A phenylalanine sits at the very end of the target chain, just past a short helix, with a large ring to offer a partner. The target is a LytTr DNA-binding domain-containing protein from Bacillaceae.

Target sequence: MPVPYEEVMFLEAHNRKTWVQSERGTGTHKFTLSEVEFHLPEEMFLRCHRSYIINVNYIVEIQPDSHSTFLLVMKDGTKIPVSQTYASQFRRILSF

The starting design is a 75-residue minibinder: MSEEEYEKVKEFIKTLSMEEKRKLNVALATKFLRSKKDVVEVEFETESGKIVTVRISRERFQEAYQEYRKEAEAQ

A model of the two together, with the target as the first chain:
């Protein structure tokens, strides 16, 4: 990966491509989110949505979106949804 | 963690701005997401540049976070 993991803010599945959003800009990855997930450091990256993997170090705020879901505000201002399927670990910590 | 330890953390949190509280809560939450341990520590830098080590259990963090949310909503 030409961009260090520490600089990756999140990955997005969109338009049949895997987009890599970093402080340096936007790139693409040859693997799907499901494939790339197995290669990412588990202590740094978290799958939060079928379309998103985020780097936990770039979360600047966690906002409730509904009783069962959340929005993650990233350092660049992007709001990334945590879908109901993935929300339980966030809820366990935050007591929603 | 003991009640005495938690009271010290609560007193520290009371000194923080709402923005500092938000940053601390995100730092603690991400530490818990990355760890299976019941207790975590973060080194937190205040807006004045002071560095404070904050050690808190999962249960006590949940209590503090709910108080923060109530305070934030009252704004």
């Amino acid at each position: 990966m030409p961009v260090p993991y520490e600089e990756v803010m999140f990955l997005e599945a969109h338009n049949r491509k895997t987009w890599v959003q970093s402080e340096r800009g936007t790139g693409t990855h040859k693997f799907t989110l499901s494939e790339v997930e197995f290669h990412l450091p588990e202590e740094m990256f978290l799958r939060c949505h079928r379309s998103y993997i985020i780097n936990v170090n770039y979360i600047v705020e966690i906002q409730p979106d509904s009783h069962s879901t959340f929005l993650l505000v990233m350092k660049d201002g992007t709001k990334i949804p945590v879908s109901q399927t993935y929300a339980s670990q966030f809820r366990r910590i935050l007591s929603f | 963690m003991s009640e005495e330890e938690y009271e010290k953390v609560k007193e520290f949190i009371k000194t923080l701005s709402m923005e500092e509280k938000r940053k601390l809560n995100v730092a603690l939450a991400t530490k818990f997401l990355r760890s299976k341990k019941d207790v975590v520590e973060v080194e937190f830098e205040t807006e004045s540049g002071k560095i404070v080590t904050v050690r808190i259990s999962r249960e006590r963090f949940q209590e503090a976070y709910q108080e923060y949310r109530k305070e934030a909503e009252a704004q």

All structures and binding effects described here are computed predictions, not measurements. Each candidate carries one mutation in the binder and is compared with the best design so far.

Problem: The starting design cannot be placed reliably on the target, so Ala29, in its second helix, has no known partners. What follows from changing alanine 29 to phenylalanine?

Solution: The candidate outperforms the start in silico, and Phe29 is carried forward. The ring settles among the target's Ile62, Phe90, Ile93 and Leu94. It probably anchors the binder by covering a hydrophobic patch that a methyl group cannot fill.

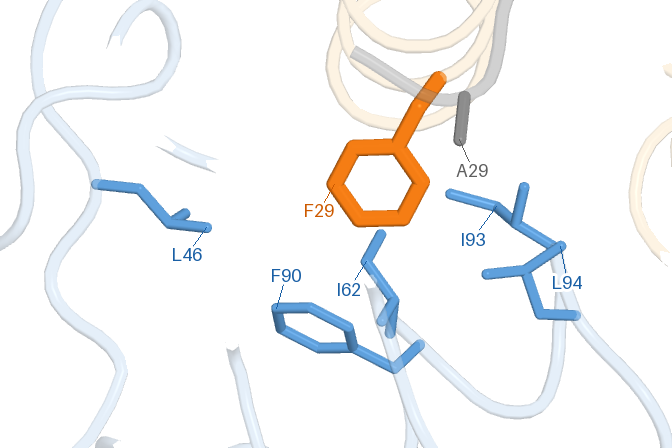
Alanine 29 (gray) to phenylalanine (orange), with the target's Leu46, Ile62, Phe90, Ile93 and Leu94 in blue. Only one of the repeated predictions is pictured each time, with dashes for its possible hydrogen bonds; only those that persist from model to model count as bonds in the text.

Problem: In the binder's third helix, Arg58 lies against the target's Arg92 and Ile93 and hydrogen-bonds to the Arg92 backbone. How does arginine 58 to aspartate fare?

Solution: It comes out behind in the prediction, with no dependable placement. A negative charge looks attractive beside Arg92, but aspartate may be too short and polar to cover Ile93.

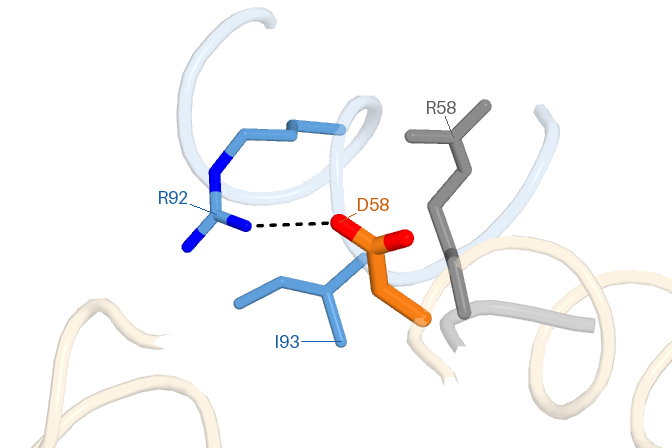
Arginine 58 to aspartate, with the target's Arg92 and Ile93.

Problem: Phe32, in the binder's second helix, rests on the target's Ile93. What does phenylalanine 32 to tyrosine do?

Solution: The mutation is predicted to be harmful, and the binding geometry becomes uncertain. The added hydroxyl may be awkward to accommodate beside a nonpolar partner.

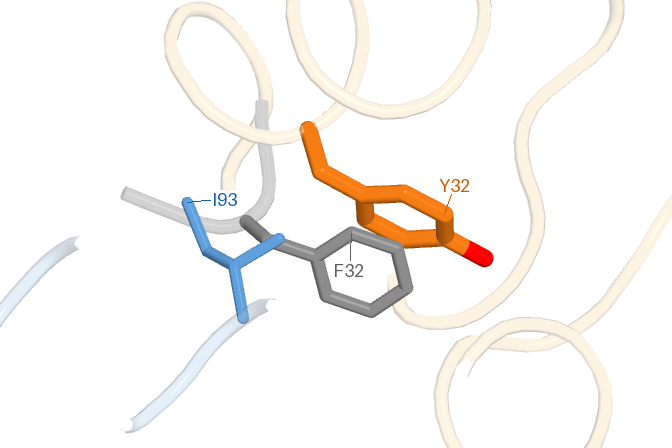
Phenylalanine 32 to tyrosine, beside the target's Ile93.

Problem: Tyr68, in the binder's third helix, only grazes the target's Val60. What happens with tyrosine 68 to asparagine?

Solution: This candidate underperforms in silico and has no reliable position on the target. So faint a contact does not explain the result, though asparagine's poor fit to helices could contribute.

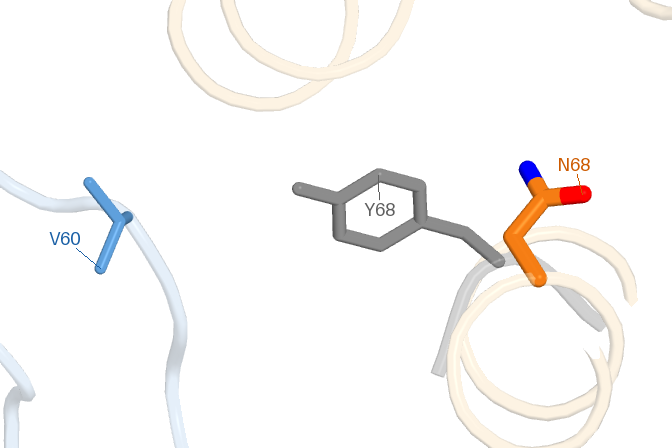
Tyrosine 68 to asparagine, overlaid on the earlier pose, with the target's Val60.

Problem: Arg22, in the binder's second helix, touches the target's Val60 and hydrogen-bonds to the backbone of Ile59. What is the effect of arginine 22 to histidine?

Solution: The candidate is predicted to bind far better and becomes the best design so far. His22 lies against the target's Glu61, as does the binder's Val26. The binder's Arg34 gains a hydrogen bond to Asn57 and its Gln62 gains one to the Ser95 backbone, while its Leu33 leaves Leu46. The compact ring may let the whole binder seat more comfortably.

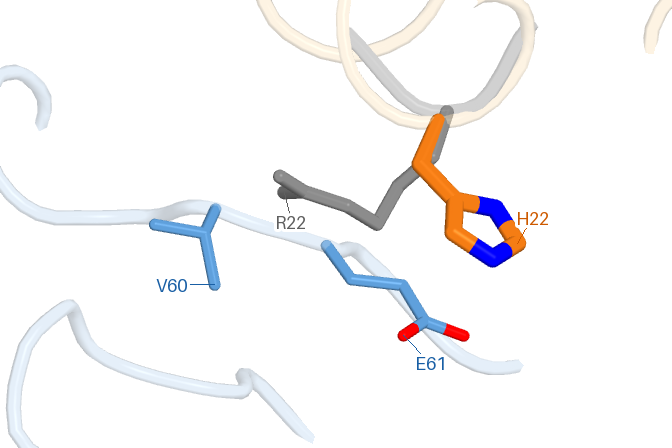
Arginine 22 to histidine, with the old binder overlaid on the new pose, near the target's Val60 and Glu61.

Problem: The binder's Phe29 sits among the target's Ile62, Phe90, Ile93 and Leu94. How does phenylalanine 29 to leucine compare?

Solution: It falls far behind in the prediction, and the binder's placement is no longer trustworthy. Since alanine also gives no settled complex, this patch seems to need the breadth of a ring as well as hydrophobicity.

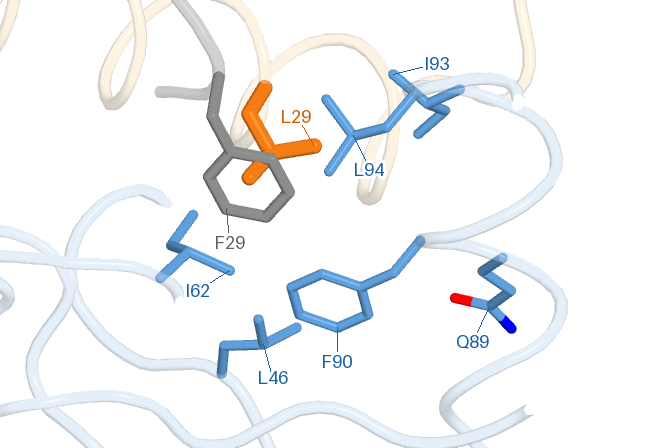
Phenylalanine 29 to leucine, with the target's Leu46, Ile62, Gln89, Phe90, Ile93 and Leu94.

Problem: Val26, in the binder's second helix, lies along the target from Ile59 to Ile62. What comes of valine 26 to tryptophan?

Solution: The mutation is expected to reduce affinity sharply, and no convincing complex emerges. The helix runs close to the target's strand here, probably leaving too little room for an indole ring.

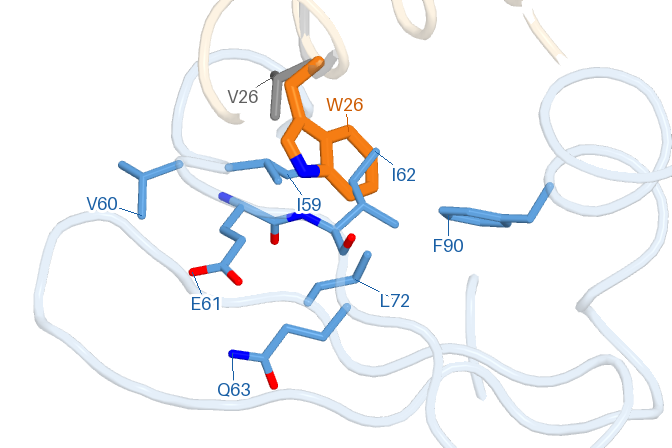
Valine 26 to tryptophan, overlaid on the earlier pose, with the target's Ile59 through Gln63, Leu72 and Phe90.

Problem: From the binder's third helix, Gln62 hydrogen-bonds to the backbone of the target's Arg92 and Ser95 and touches Leu94, Ser95 and Phe96. What about glutamine 62 to tyrosine?

Solution: This candidate is predicted to bind much worse, with its position left in doubt. A slim amide suits the exposed backbone at the end of the target's helix, and a bulky ring likely cannot make the same bonds.

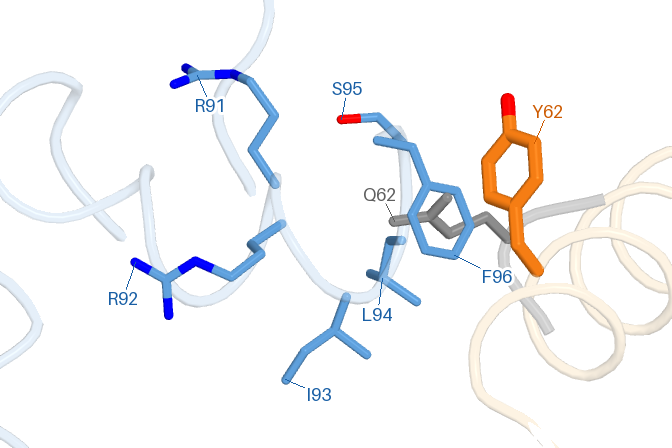
Glutamine 62 to tyrosine, with the target's Arg91 through Phe96.

Problem: Arg34, in the binder's second helix, hydrogen-bonds to the target's Asn57 and the backbone of Glu43. What results from arginine 34 to asparagine?

Solution: It underperforms badly in silico and yields no dependable arrangement. Asparagine can form hydrogen bonds, but it probably lacks the reach for this acidic loop, and it has no positive charge.

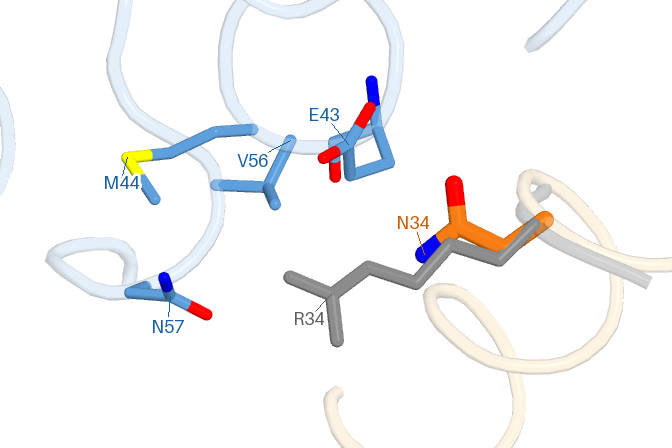
Arginine 34 to asparagine, overlaid on the earlier pose, with the target's Glu43, Met44, Val56 and Asn57.

Problem: Tyr65, in the binder's third helix, touches the target's Leu94 and hydrogen-bonds to the backbone of Ile62. How does tyrosine 65 to leucine turn out?

Solution: The mutation is predicted to be very harmful, and the binder cannot be placed with assurance. Leucine keeps hydrophobic character but gives up the ring and the hydroxyl, which likely ties the binder to the target's strand.

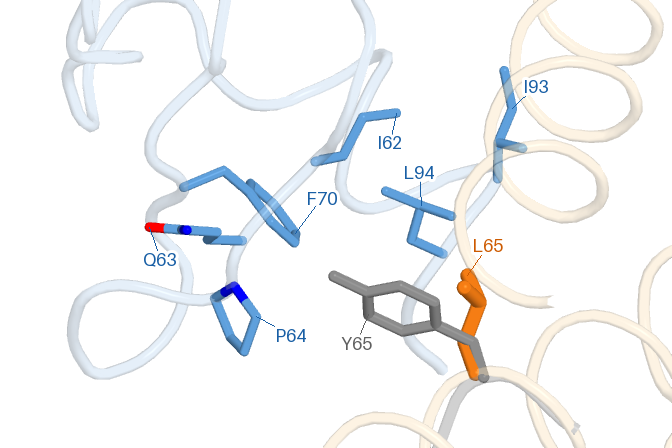
Tyrosine 65 to leucine, overlaid on the earlier pose, with the target's Ile62, Gln63, Pro64, Phe70, Ile93 and Leu94.

Problem: The binder's Arg58 touches Ile93 and bonds to the backbone of the target's Arg92, with the two positive charges close together. What does arginine 58 to methionine bring?

Solution: It is expected to enhance affinity, and Met58 joins the best design so far. Methionine lies against Arg92 and Ile93. The binder's Tyr65 gains contact with Phe96, while its Gln62 loses the bond to Ser95. Unlike aspartate, methionine keeps a long, flexible chain, and shedding the charge repulsion appears to outweigh the lost hydrogen bonds.

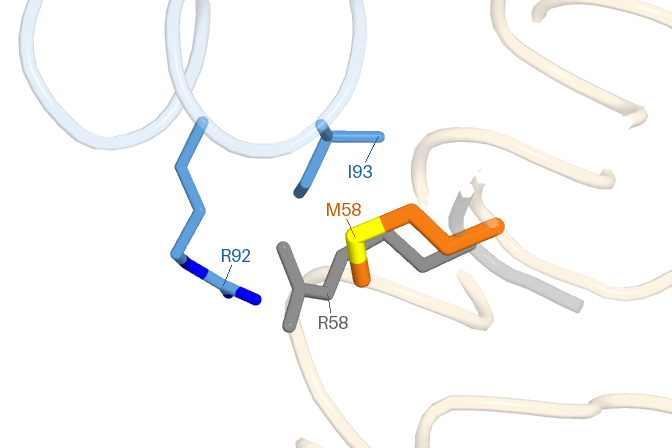
Arginine 58 to methionine, with the target's Arg92 and Ile93.

Problem: With the binder's Met58 resting on the target's Arg92 and Ile93, what is the outcome of methionine 58 to tyrosine?

Solution: The candidate comes out far behind in the prediction. The binder shifts, and Tyr58 meets the target's Phe90 and Leu94 instead. His22 and Val26 of the binder trade Glu61 for other partners, and Phe29 loses Ile93. The rigid ring seems to fit only by disturbing the rest of the interface.

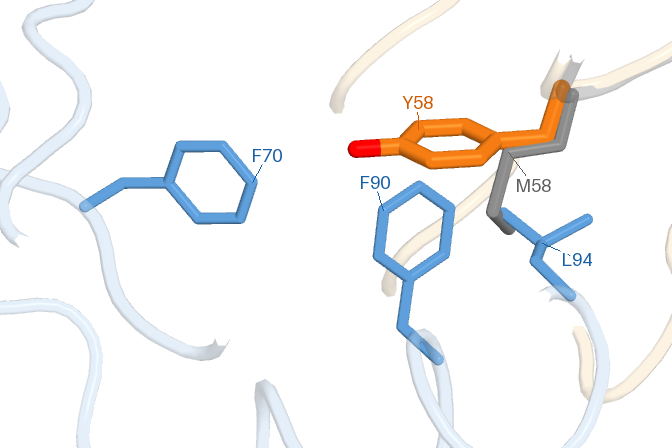
Methionine 58 to tyrosine, with the old binder overlaid on the new pose, near the target's Phe70, Phe90 and Leu94.

Problem: The binder's Phe32 still leans on the target's Ile93. How does phenylalanine 32 to arginine perform?

Solution: Much worse binding is predicted, with no clear placement. Together with the tyrosine result, this suggests that Ile93 favors wholly nonpolar cover. The target's nearby Arg92 may also repel the new charge.

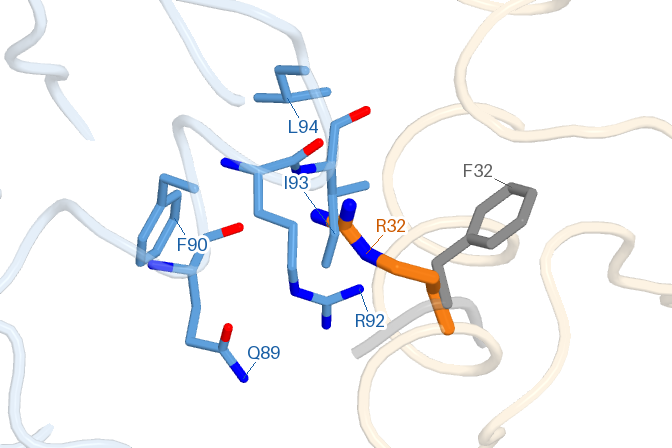
Phenylalanine 32 to arginine, overlaid on the earlier pose, with the target's Gln89, Phe90, Arg92, Ile93 and Leu94.

Problem: The binder's Tyr65 now touches the target's Pro64, Leu94 and Phe96 while bonding to the Ile62 backbone. What changes with tyrosine 65 to histidine?

Solution: The candidate underperforms in silico. His65 keeps Leu94 and Phe96 but loses Pro64 and the hydrogen bond. Despite some new contacts elsewhere, the binder's Arg69 also loses its salt bridge to Glu61. Histidine, like leucine, is probably too short to span the gap to the strand.

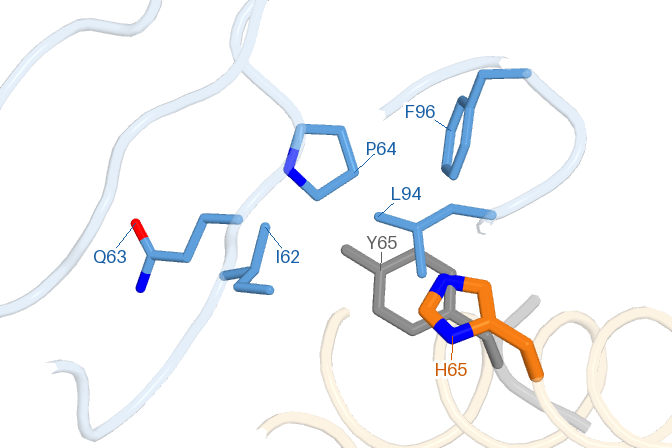
Tyrosine 65 to histidine, with the target's Ile62, Gln63, Pro64, Leu94 and Phe96.

Problem: The binder's His22 lies against the target's Glu61. Now that Met58 is present, what does histidine 22 to arginine do?

Solution: It is expected to reduce affinity greatly. Arg22 still touches Glu61 and adds a hydrogen bond to the Val60 backbone. However, the binder's Arg69 loses its salt bridge to Glu61, its Leu33 leaves Gln89, and its Gln62 leaves Leu94. The longer side chain apparently makes a local bond at the expense of the wider fit.

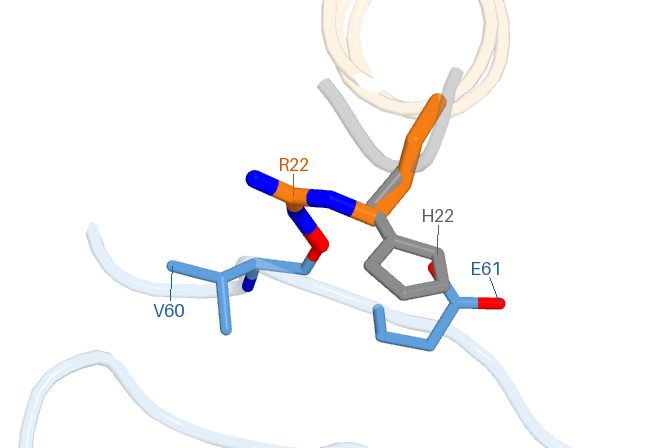
Histidine 22 to arginine, with the target's Val60 and Glu61.

Problem: The binder's Arg34 now hydrogen-bonds to the backbone of the target's Glu42, Glu43 and Phe45. What follows from arginine 34 to serine?

Solution: The prediction puts this candidate far behind. Ser34 touches Glu43 but makes none of those bonds. The binder's His22 and Leu33 gain contacts, while its Val26 loses Glu61 and its Phe61 and Gln62 lose Leu94. As with asparagine, a short neutral side chain seems unable to hold the loop.

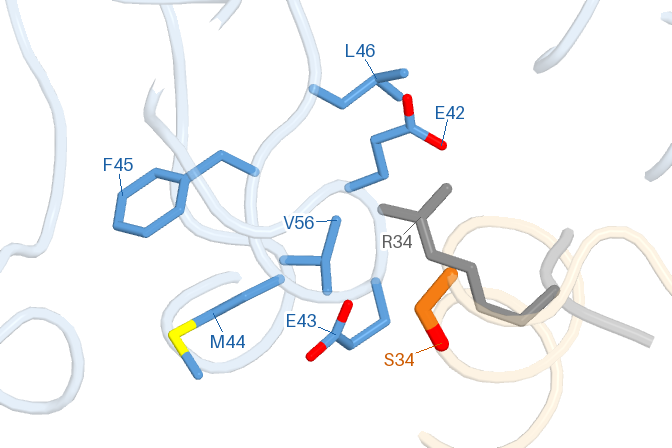
Arginine 34 to serine, with the target's Glu42 through Leu46 and Val56.

The best design overall combines alanine 29 to phenylalanine, arginine 22 to histidine and arginine 58 to methionine. It is predicted to bind far better than the start, with a confidently modelled interface.

Final sequence: MSEEEYEKVKEFIKTLSMEEKHKLNVALFTKFLRSKKDVVEVEFETESGKIVTVRISMERFQEAYQEYRKEAEAQ

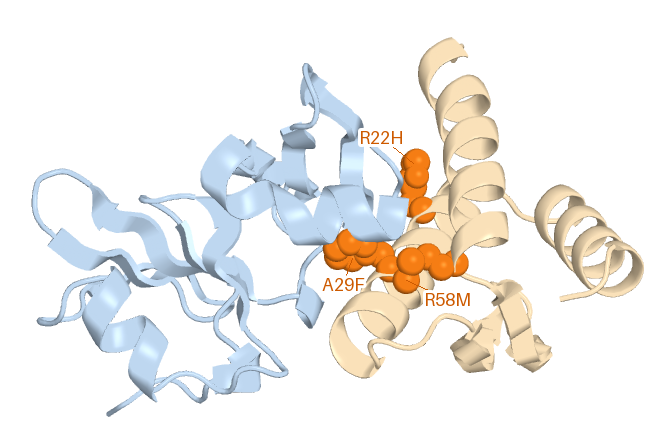
The whole final complex, with the target in pale blue, the binder in pale orange and the side chains that differ from the start as orange spheres.

The predictions favor a hydrophobic center, with the binder's Phe29 against the target's Ile62, Phe90, Ile93 and Leu94. The binder's Phe32 and flexible, uncharged Met58 add cover for Ile93, as do Leu33 and Phe61, which were not varied. Along the target's strand, compact His22 and small Val26 are preferred, and the untested Arg69 pairs with Glu61.

Around this center, the predictions favor side chains that reach the target's backbone: Arg34 to the loop around Glu43, Gln62 to Arg92, and Tyr65 to Ile62. They also favor keeping Tyr68, for unclear reasons. They argue against arginine at binder position 22, large rings at 26, 58 and 62, polar groups at 32, charge at 58, and smaller side chains at 29, 34 and 65.